Researcher: The target is small archaeal modifier protein 2 from Methanosarcinaceae: MSKKVHVRIQAGALCGAMEEISEQTVEIGENLTYENLLDILGINDGTVIVLNEGNAVPLDGIISSDKLTVMRVVSGG

The starting nanobody, numbered sequentially, is: QVQLQESGGGLVQAGGSLRLSCAASGSISYDSVSGWYRQAPGKQREFVAISVLDFYMYAGSVKGRFTISRDNAKNTVYLQMNSLEPEDTAVYYCNVRQGRQTYWGQGTQVTVSA

The two are predicted to dock like this:
């Protein structure tokens, strides 16, 4: 059984770089983790935070919300 | 691999303070995501604080009372907890993520009596 999760992606909050805010809906199976979601979205760096209603979630947790924000926290390198 | 060890929990009266420490057995990279979560009996684990680079975020219920920090020279993450309330009673877990490697501590009990 699949569910739809609405994902808002924000980038560049700390770096001062202009960010693109994108939104997409992803259908996922039951018991997928936030890390699995990041893999589906093609987001591979370790400086992202996933938020559920403004609260950070550990990436190894099971997705329990239908609305999420992925925030990139990047120091320009 | 990195192992995390929490310490600093205990029994404290309401209004008191505690400082939790989370010592890592290996080097923690400067861009790791460090956090504290807590779980009270019969409840789901909930977010407390997170830190990465210069970014800090706190749960609304602890904002202004708790402060996350880290000492990179000691490979240690801290949670300073002030103005403790009975509702803060929980097992507190340290979490560190480096890339896709996620590490959890064993938890430390904090009990706040009325």

Modeller: All structures and binding effects here are computed, not measured, and may be mistaken.

Researcher: The first design has D to L at position 54 and T to H at position 102. The old residues only graze target L14 and D60, respectively. Is this favourable?

Modeller: Yes, it is predicted to be, and both replacements carry forward. H102 hydrogen-bonds to target E35 and rests against E35, L59 and D60, while L54 finds no steady contact. That suggests histidine contributes, though the replacements are not separated.

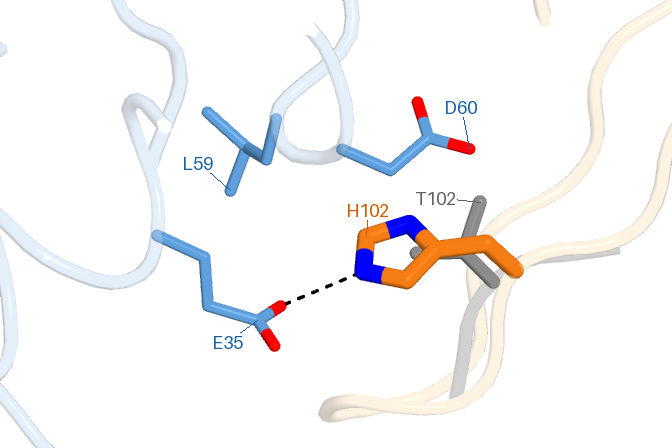
T to H at position 102, with the old side chain gray, the new one orange, and target E35, L59 and D60 blue. Dashes in these pictures mark polar contacts in a single prediction; some don't hold up in repeat predictions, and the text doesn't count them.

Researcher: Next come L to F at position 53, which touches target S75, and H to K at position 102, the partner of target E35. Improvement or regression?

Modeller: A large predicted regression. F53 reaches target L14, V74 and S75. K102 forms salt bridges with target E35 and D45 but leaves L59 and D60. That loss may matter, although either replacement could be responsible.

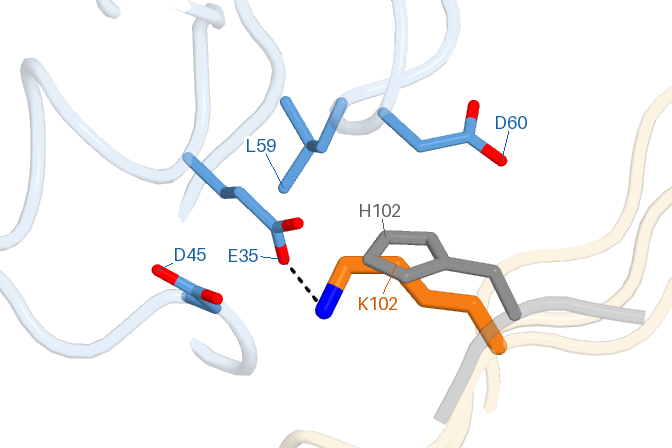
H to K at position 102, with target E35, D45, L59 and D60.

Researcher: What is the expected effect of H to F at position 102, where histidine spans target E35, L59 and D60?

Modeller: It is expected to diminish binding greatly, and no reliable pose emerges. Phenylalanine keeps a ring but cannot hydrogen-bond to E35, a plausible cause.

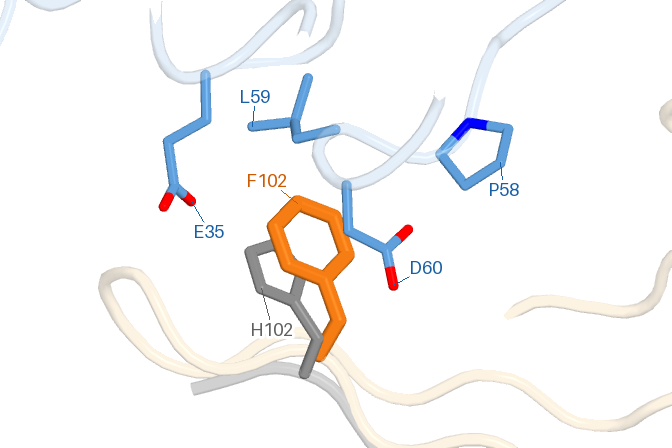
H to F at position 102, laid onto the earlier pose, with target E35, P58, L59 and D60.

Researcher: Binder R100 forms salt bridges with target E35 and D39 and hydrogen-bonds to the I43 backbone. Does R to K at position 100 bind more tightly or more loosely?

Modeller: More tightly in the prediction, making this the best design so far. K100 lies against target E35 and pairs with D39 and D45. Its smaller charged tip may fit this acidic cluster better.

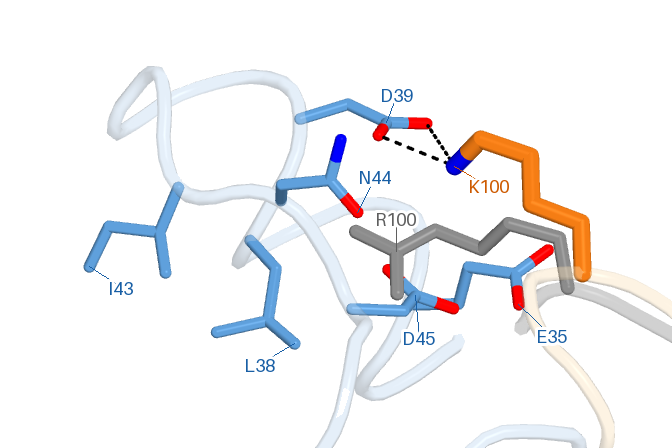
R to K at position 100, with target E35, D39, I43 and D45.

Researcher: Is R to F at position 97 favourable alongside G to D at position 99? R97 hydrogen-bonds to the target backbone at G46 and V48 and touches L59; G99 skims target E35 and D45.

Modeller: No, it is predicted to be very unfavourable, with no dependable pose. Phenylalanine cannot make those bonds, and aspartate may repel the nearby acids; either could explain it.

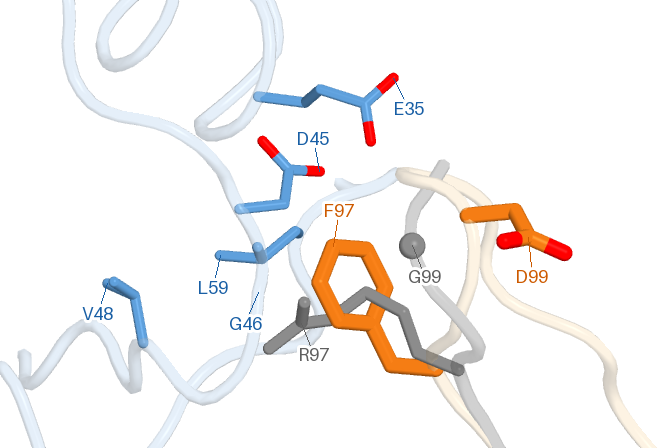
R to F at position 97 and G to D at position 99, laid onto the earlier pose, with target E35, D45, G46, V48 and L59.

Researcher: Binder L53 now rests on target L14, which L54 just brushes. Are L to E at position 53 and L to I at position 54 an improvement or a regression?

Modeller: A predicted regression. E53 meets target S75, I54 has no steady partner, and binder I50 and V52 each lose a contact. The pair may disturb the packing of this loop, CDR2.

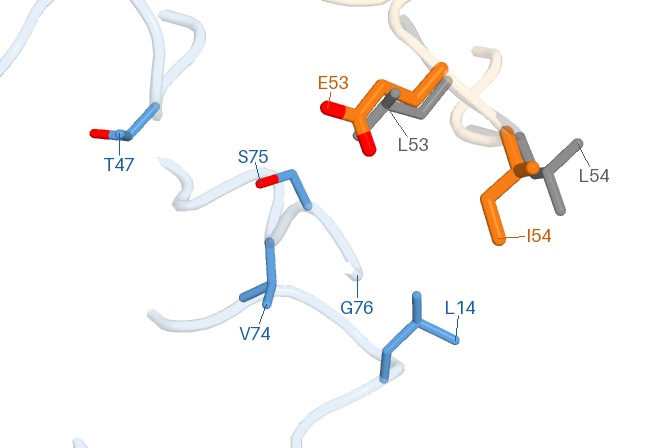
L to E at position 53 and L to I at position 54, with target L14, T47, V74 and S75.

Researcher: What should I expect from I to F at position 50 with L to M at position 53? The isoleucine covers target I49 and A56, the leucine L14.

Modeller: Much weaker predicted binding. F50 keeps the same partners, while M53 hardly reaches target V74 and binder V52 loses target T47. Either the ring's bulk or the missing leucine could be the cause.

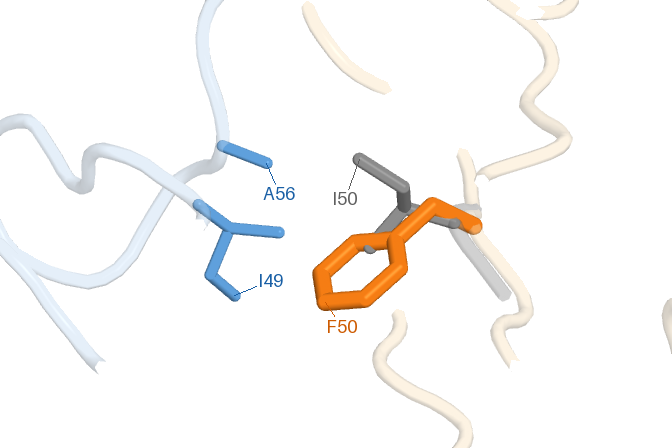
I to F at position 50, with target I49 and A56.

Researcher: Binder F55 sits against target I49, M71 and V73. Does F to Q at position 55 tighten or loosen binding?

Modeller: It tightens modelled binding, and this becomes the best design so far. Q55 contacts target A13 and L14 and hydrogen-bonds to the backbone of L14 and V74. Its amide probably satisfies backbone groups that a phenyl ring cannot. Binder V52 also gains target L14, and L53 gains target T47 and V74.

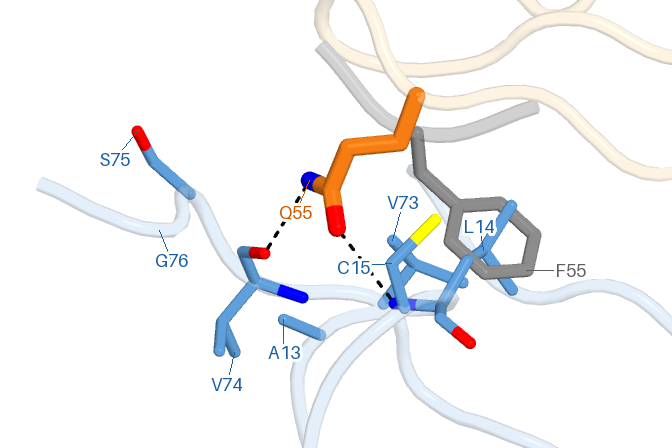
F to Q at position 55, with target A13, L14, V73 and V74.

Researcher: Is H to K at position 102 favourable by itself? The histidine still bonds to target E35 and touches L59 and D60.

Modeller: No, the prediction is strongly unfavourable, without a trustworthy pose. Positive charge apparently cannot substitute for a compact, hydrogen-bonding ring, even beside acids.

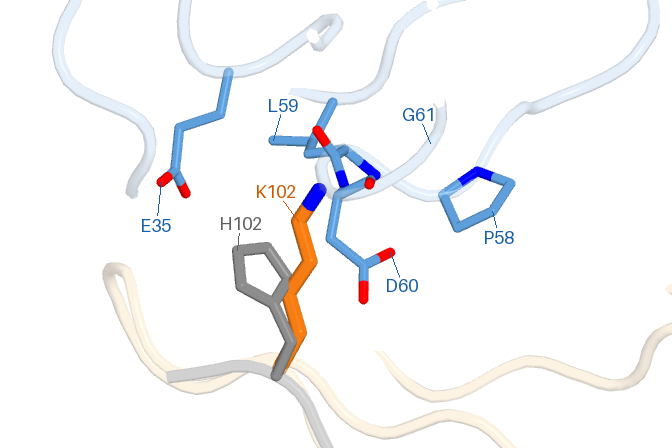
H to K at position 102, laid onto the earlier pose, with target E35, L59 and D60.

Researcher: Binder V33 lightly touches target G46 through I49. Is V to I at position 33 an improvement or a regression?

Modeller: A large computed regression. I33 only grazes target G46 and V48, and binder V52 and L53 both lose target T47. The extra methyl group may displace CDR2.

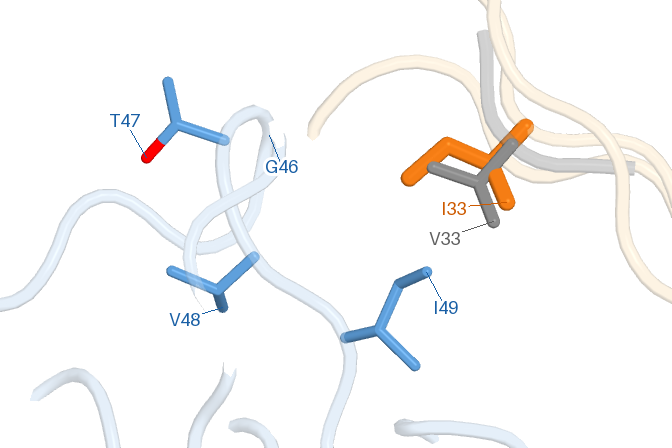
V to I at position 33, with target G46, T47, V48 and I49.

Researcher: What is the expected effect of L to P at position 53, where leucine lies against target T47 and V74?

Modeller: Binding is expected to fall sharply. P53 keeps only V74, and binder V52 and Q55 lose packing too. Proline's shortness and constrained backbone probably unsettle the loop.

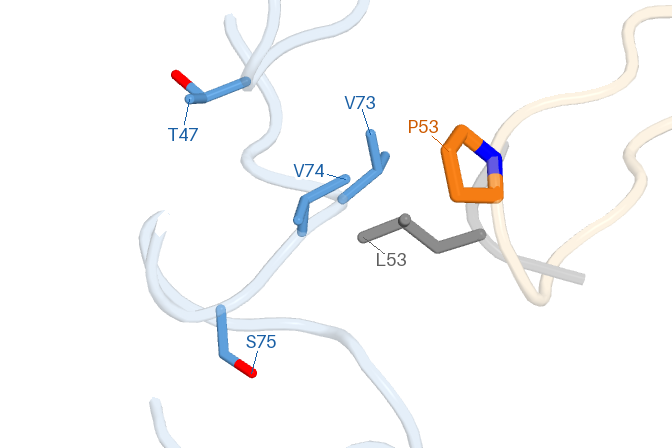
L to P at position 53, with target T47, V73, V74 and S75.

Researcher: With L to S at position 53, replacing that same leucine on target T47 and V74, is binding tighter or looser?

Modeller: Far looser, as modelled. S53 holds no lasting contact, and binder V52 loses target L14 and T47. Serine seems too small and polar to fill the space.

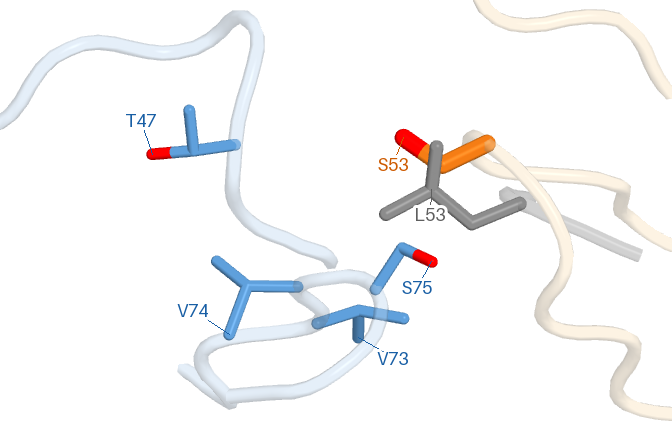
L to S at position 53, with target T47, V73, V74 and S75.

Researcher: Is Y to F at position 56 favourable together with K to Y at position 100? Y56 brushes target L14 and C15; K100 touches target E35 and pairs with D39 and D45.

Modeller: No, it is predicted to be highly unfavourable, and the pose is uncertain. Tyrosine cannot form lysine's salt bridges, a likely cause that this design alone cannot establish.

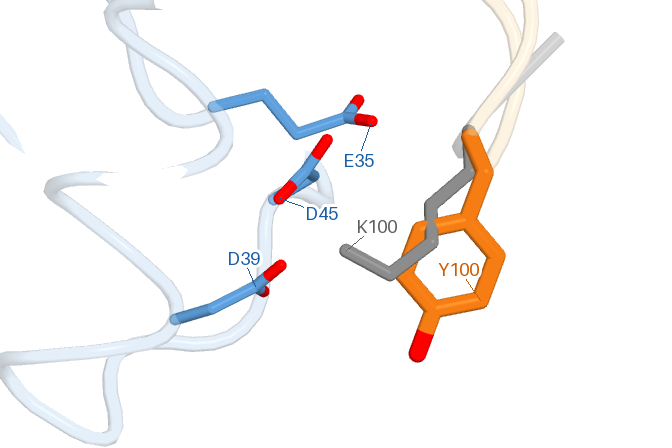
K to Y at position 100, laid onto the earlier pose, with target E35, D39 and D45.

Researcher: And Y to F at position 56 alone, at the edge of target L14 and C15: improvement or regression?

Modeller: Neither; it is predicted to perform on par, and Y56 stays. F56 still skims target L14, so the hydroxyl seems dispensable. That points to position 100 for the previous loss.

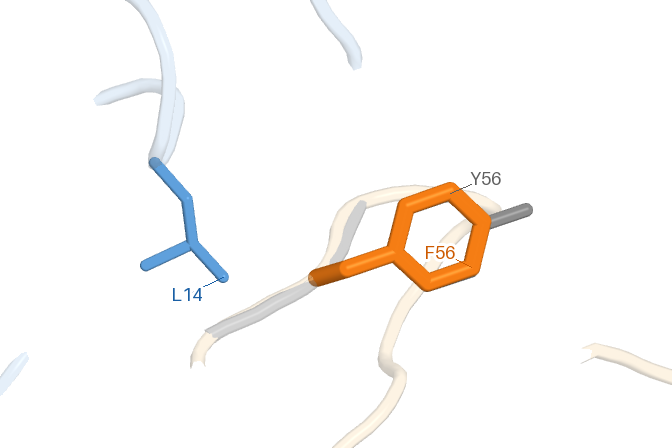
Y to F at position 56, with target L14.

Researcher: Binder V52 nestles among target L14, T47 and V73. What should V to H at position 52 do?

Modeller: It is expected to weaken binding greatly, and no convincing pose appears. A larger, polar ring probably fits poorly in this mostly nonpolar spot.

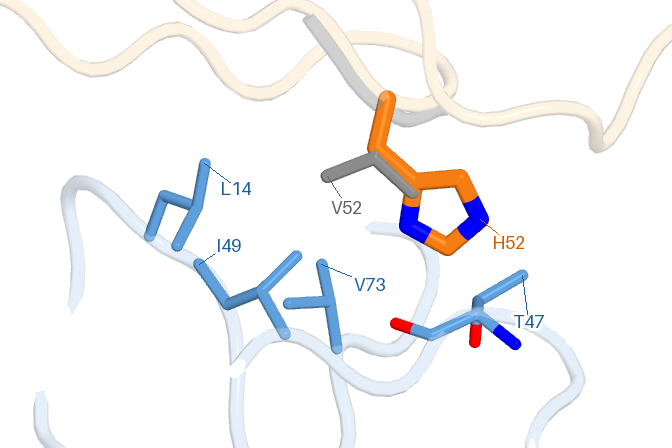
V to H at position 52, laid onto the earlier pose, with target L14, T47, I49 and V73.

Researcher: Binder A59 scarcely meets target N55. Does A to P at position 59 bind more tightly or more loosely?

Modeller: Much more loosely, by prediction. P59 has no stable contact, and binder I50, V52 and L53 each lose one, despite gains elsewhere. Proline may act indirectly by reshaping the backbone.

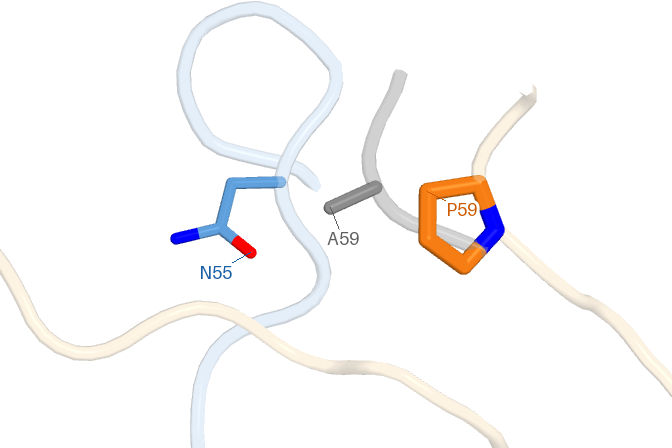
A to P at position 59, with target N55.

Researcher: Is Q to F at position 55 favourable with G to K at position 99? Q55 bonds to the target backbone at L14 and V74, and G99 grazes target E35 and D45.

Modeller: No, it is predicted to be unfavourable. F55 touches target A13, L14, I49, M71 and V73 but lacks those bonds, and K99 gains no salt bridge. This fits the earlier preference for glutamine, though lysine may contribute.

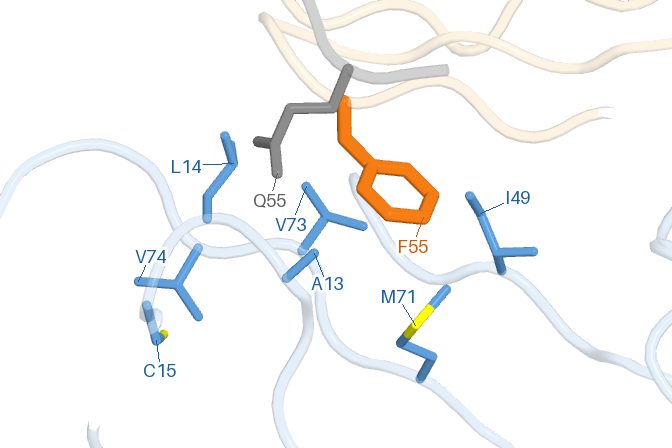
Q to F at position 55, with target A13, L14, I49, M71, V73 and V74.

Researcher: Is L to A at position 53, the leucine on target T47 and V74, an improvement or a regression?

Modeller: A large predicted regression. A53 touches target S75 instead, and binder Q55 loses its bond to target V74. Leucine's bulk may help hold its neighbours in place.

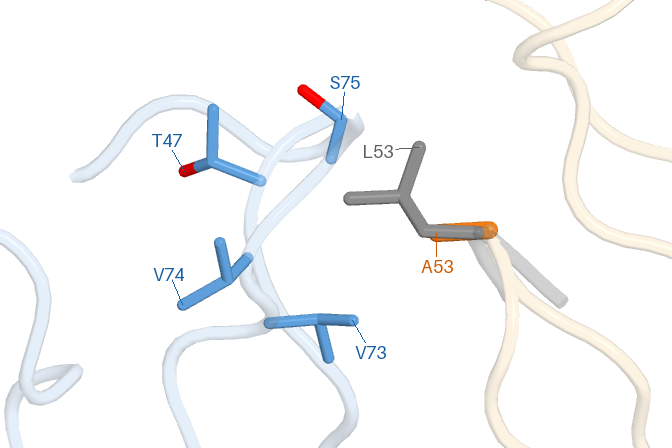
L to A at position 53, with target T47, V73, V74 and S75.

Researcher: Which design is best overall?

Modeller: The one carrying L54, Q55, K100 and H102. It is predicted to bind far better than the start, with a confidently modelled interface: QVQLQESGGGLVQAGGSLRLSCAASGSISYDSVSGWYRQAPGKQREFVAISVLLQYMYAGSVKGRFTISRDNAKNTVYLQMNSLEPEDTAVYYCNVRQGKQHYWGQGTQVTVSA

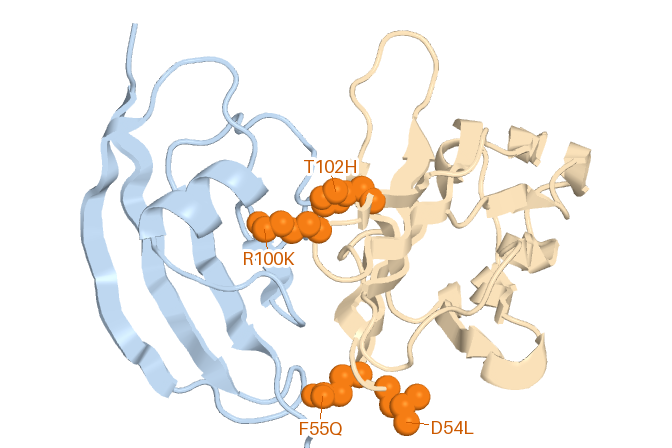
The whole final complex, with the target pale blue, the binder pale orange and side chains that differ from the start as orange spheres.

Researcher: What does this target want from a binder?

Modeller: In CDR3, the predictions favour lysine at 100 for target D39 and D45, histidine at 102 for target E35, L59 and D60, and probably arginine at 97 for the target backbone. In CDR2, they favour compact valine at 52, leucine at 53 against target T47 and V74, and glutamine at 55 for backbone hydrogen bonds. Binder Y37, F47, I50, M57 and W104 add packing, though none is varied alone.

They argue against shrinking position 53, enlarging 33 or 52, proline at 53 or 59, tyrosine at 100, and lysine or phenylalanine at 102.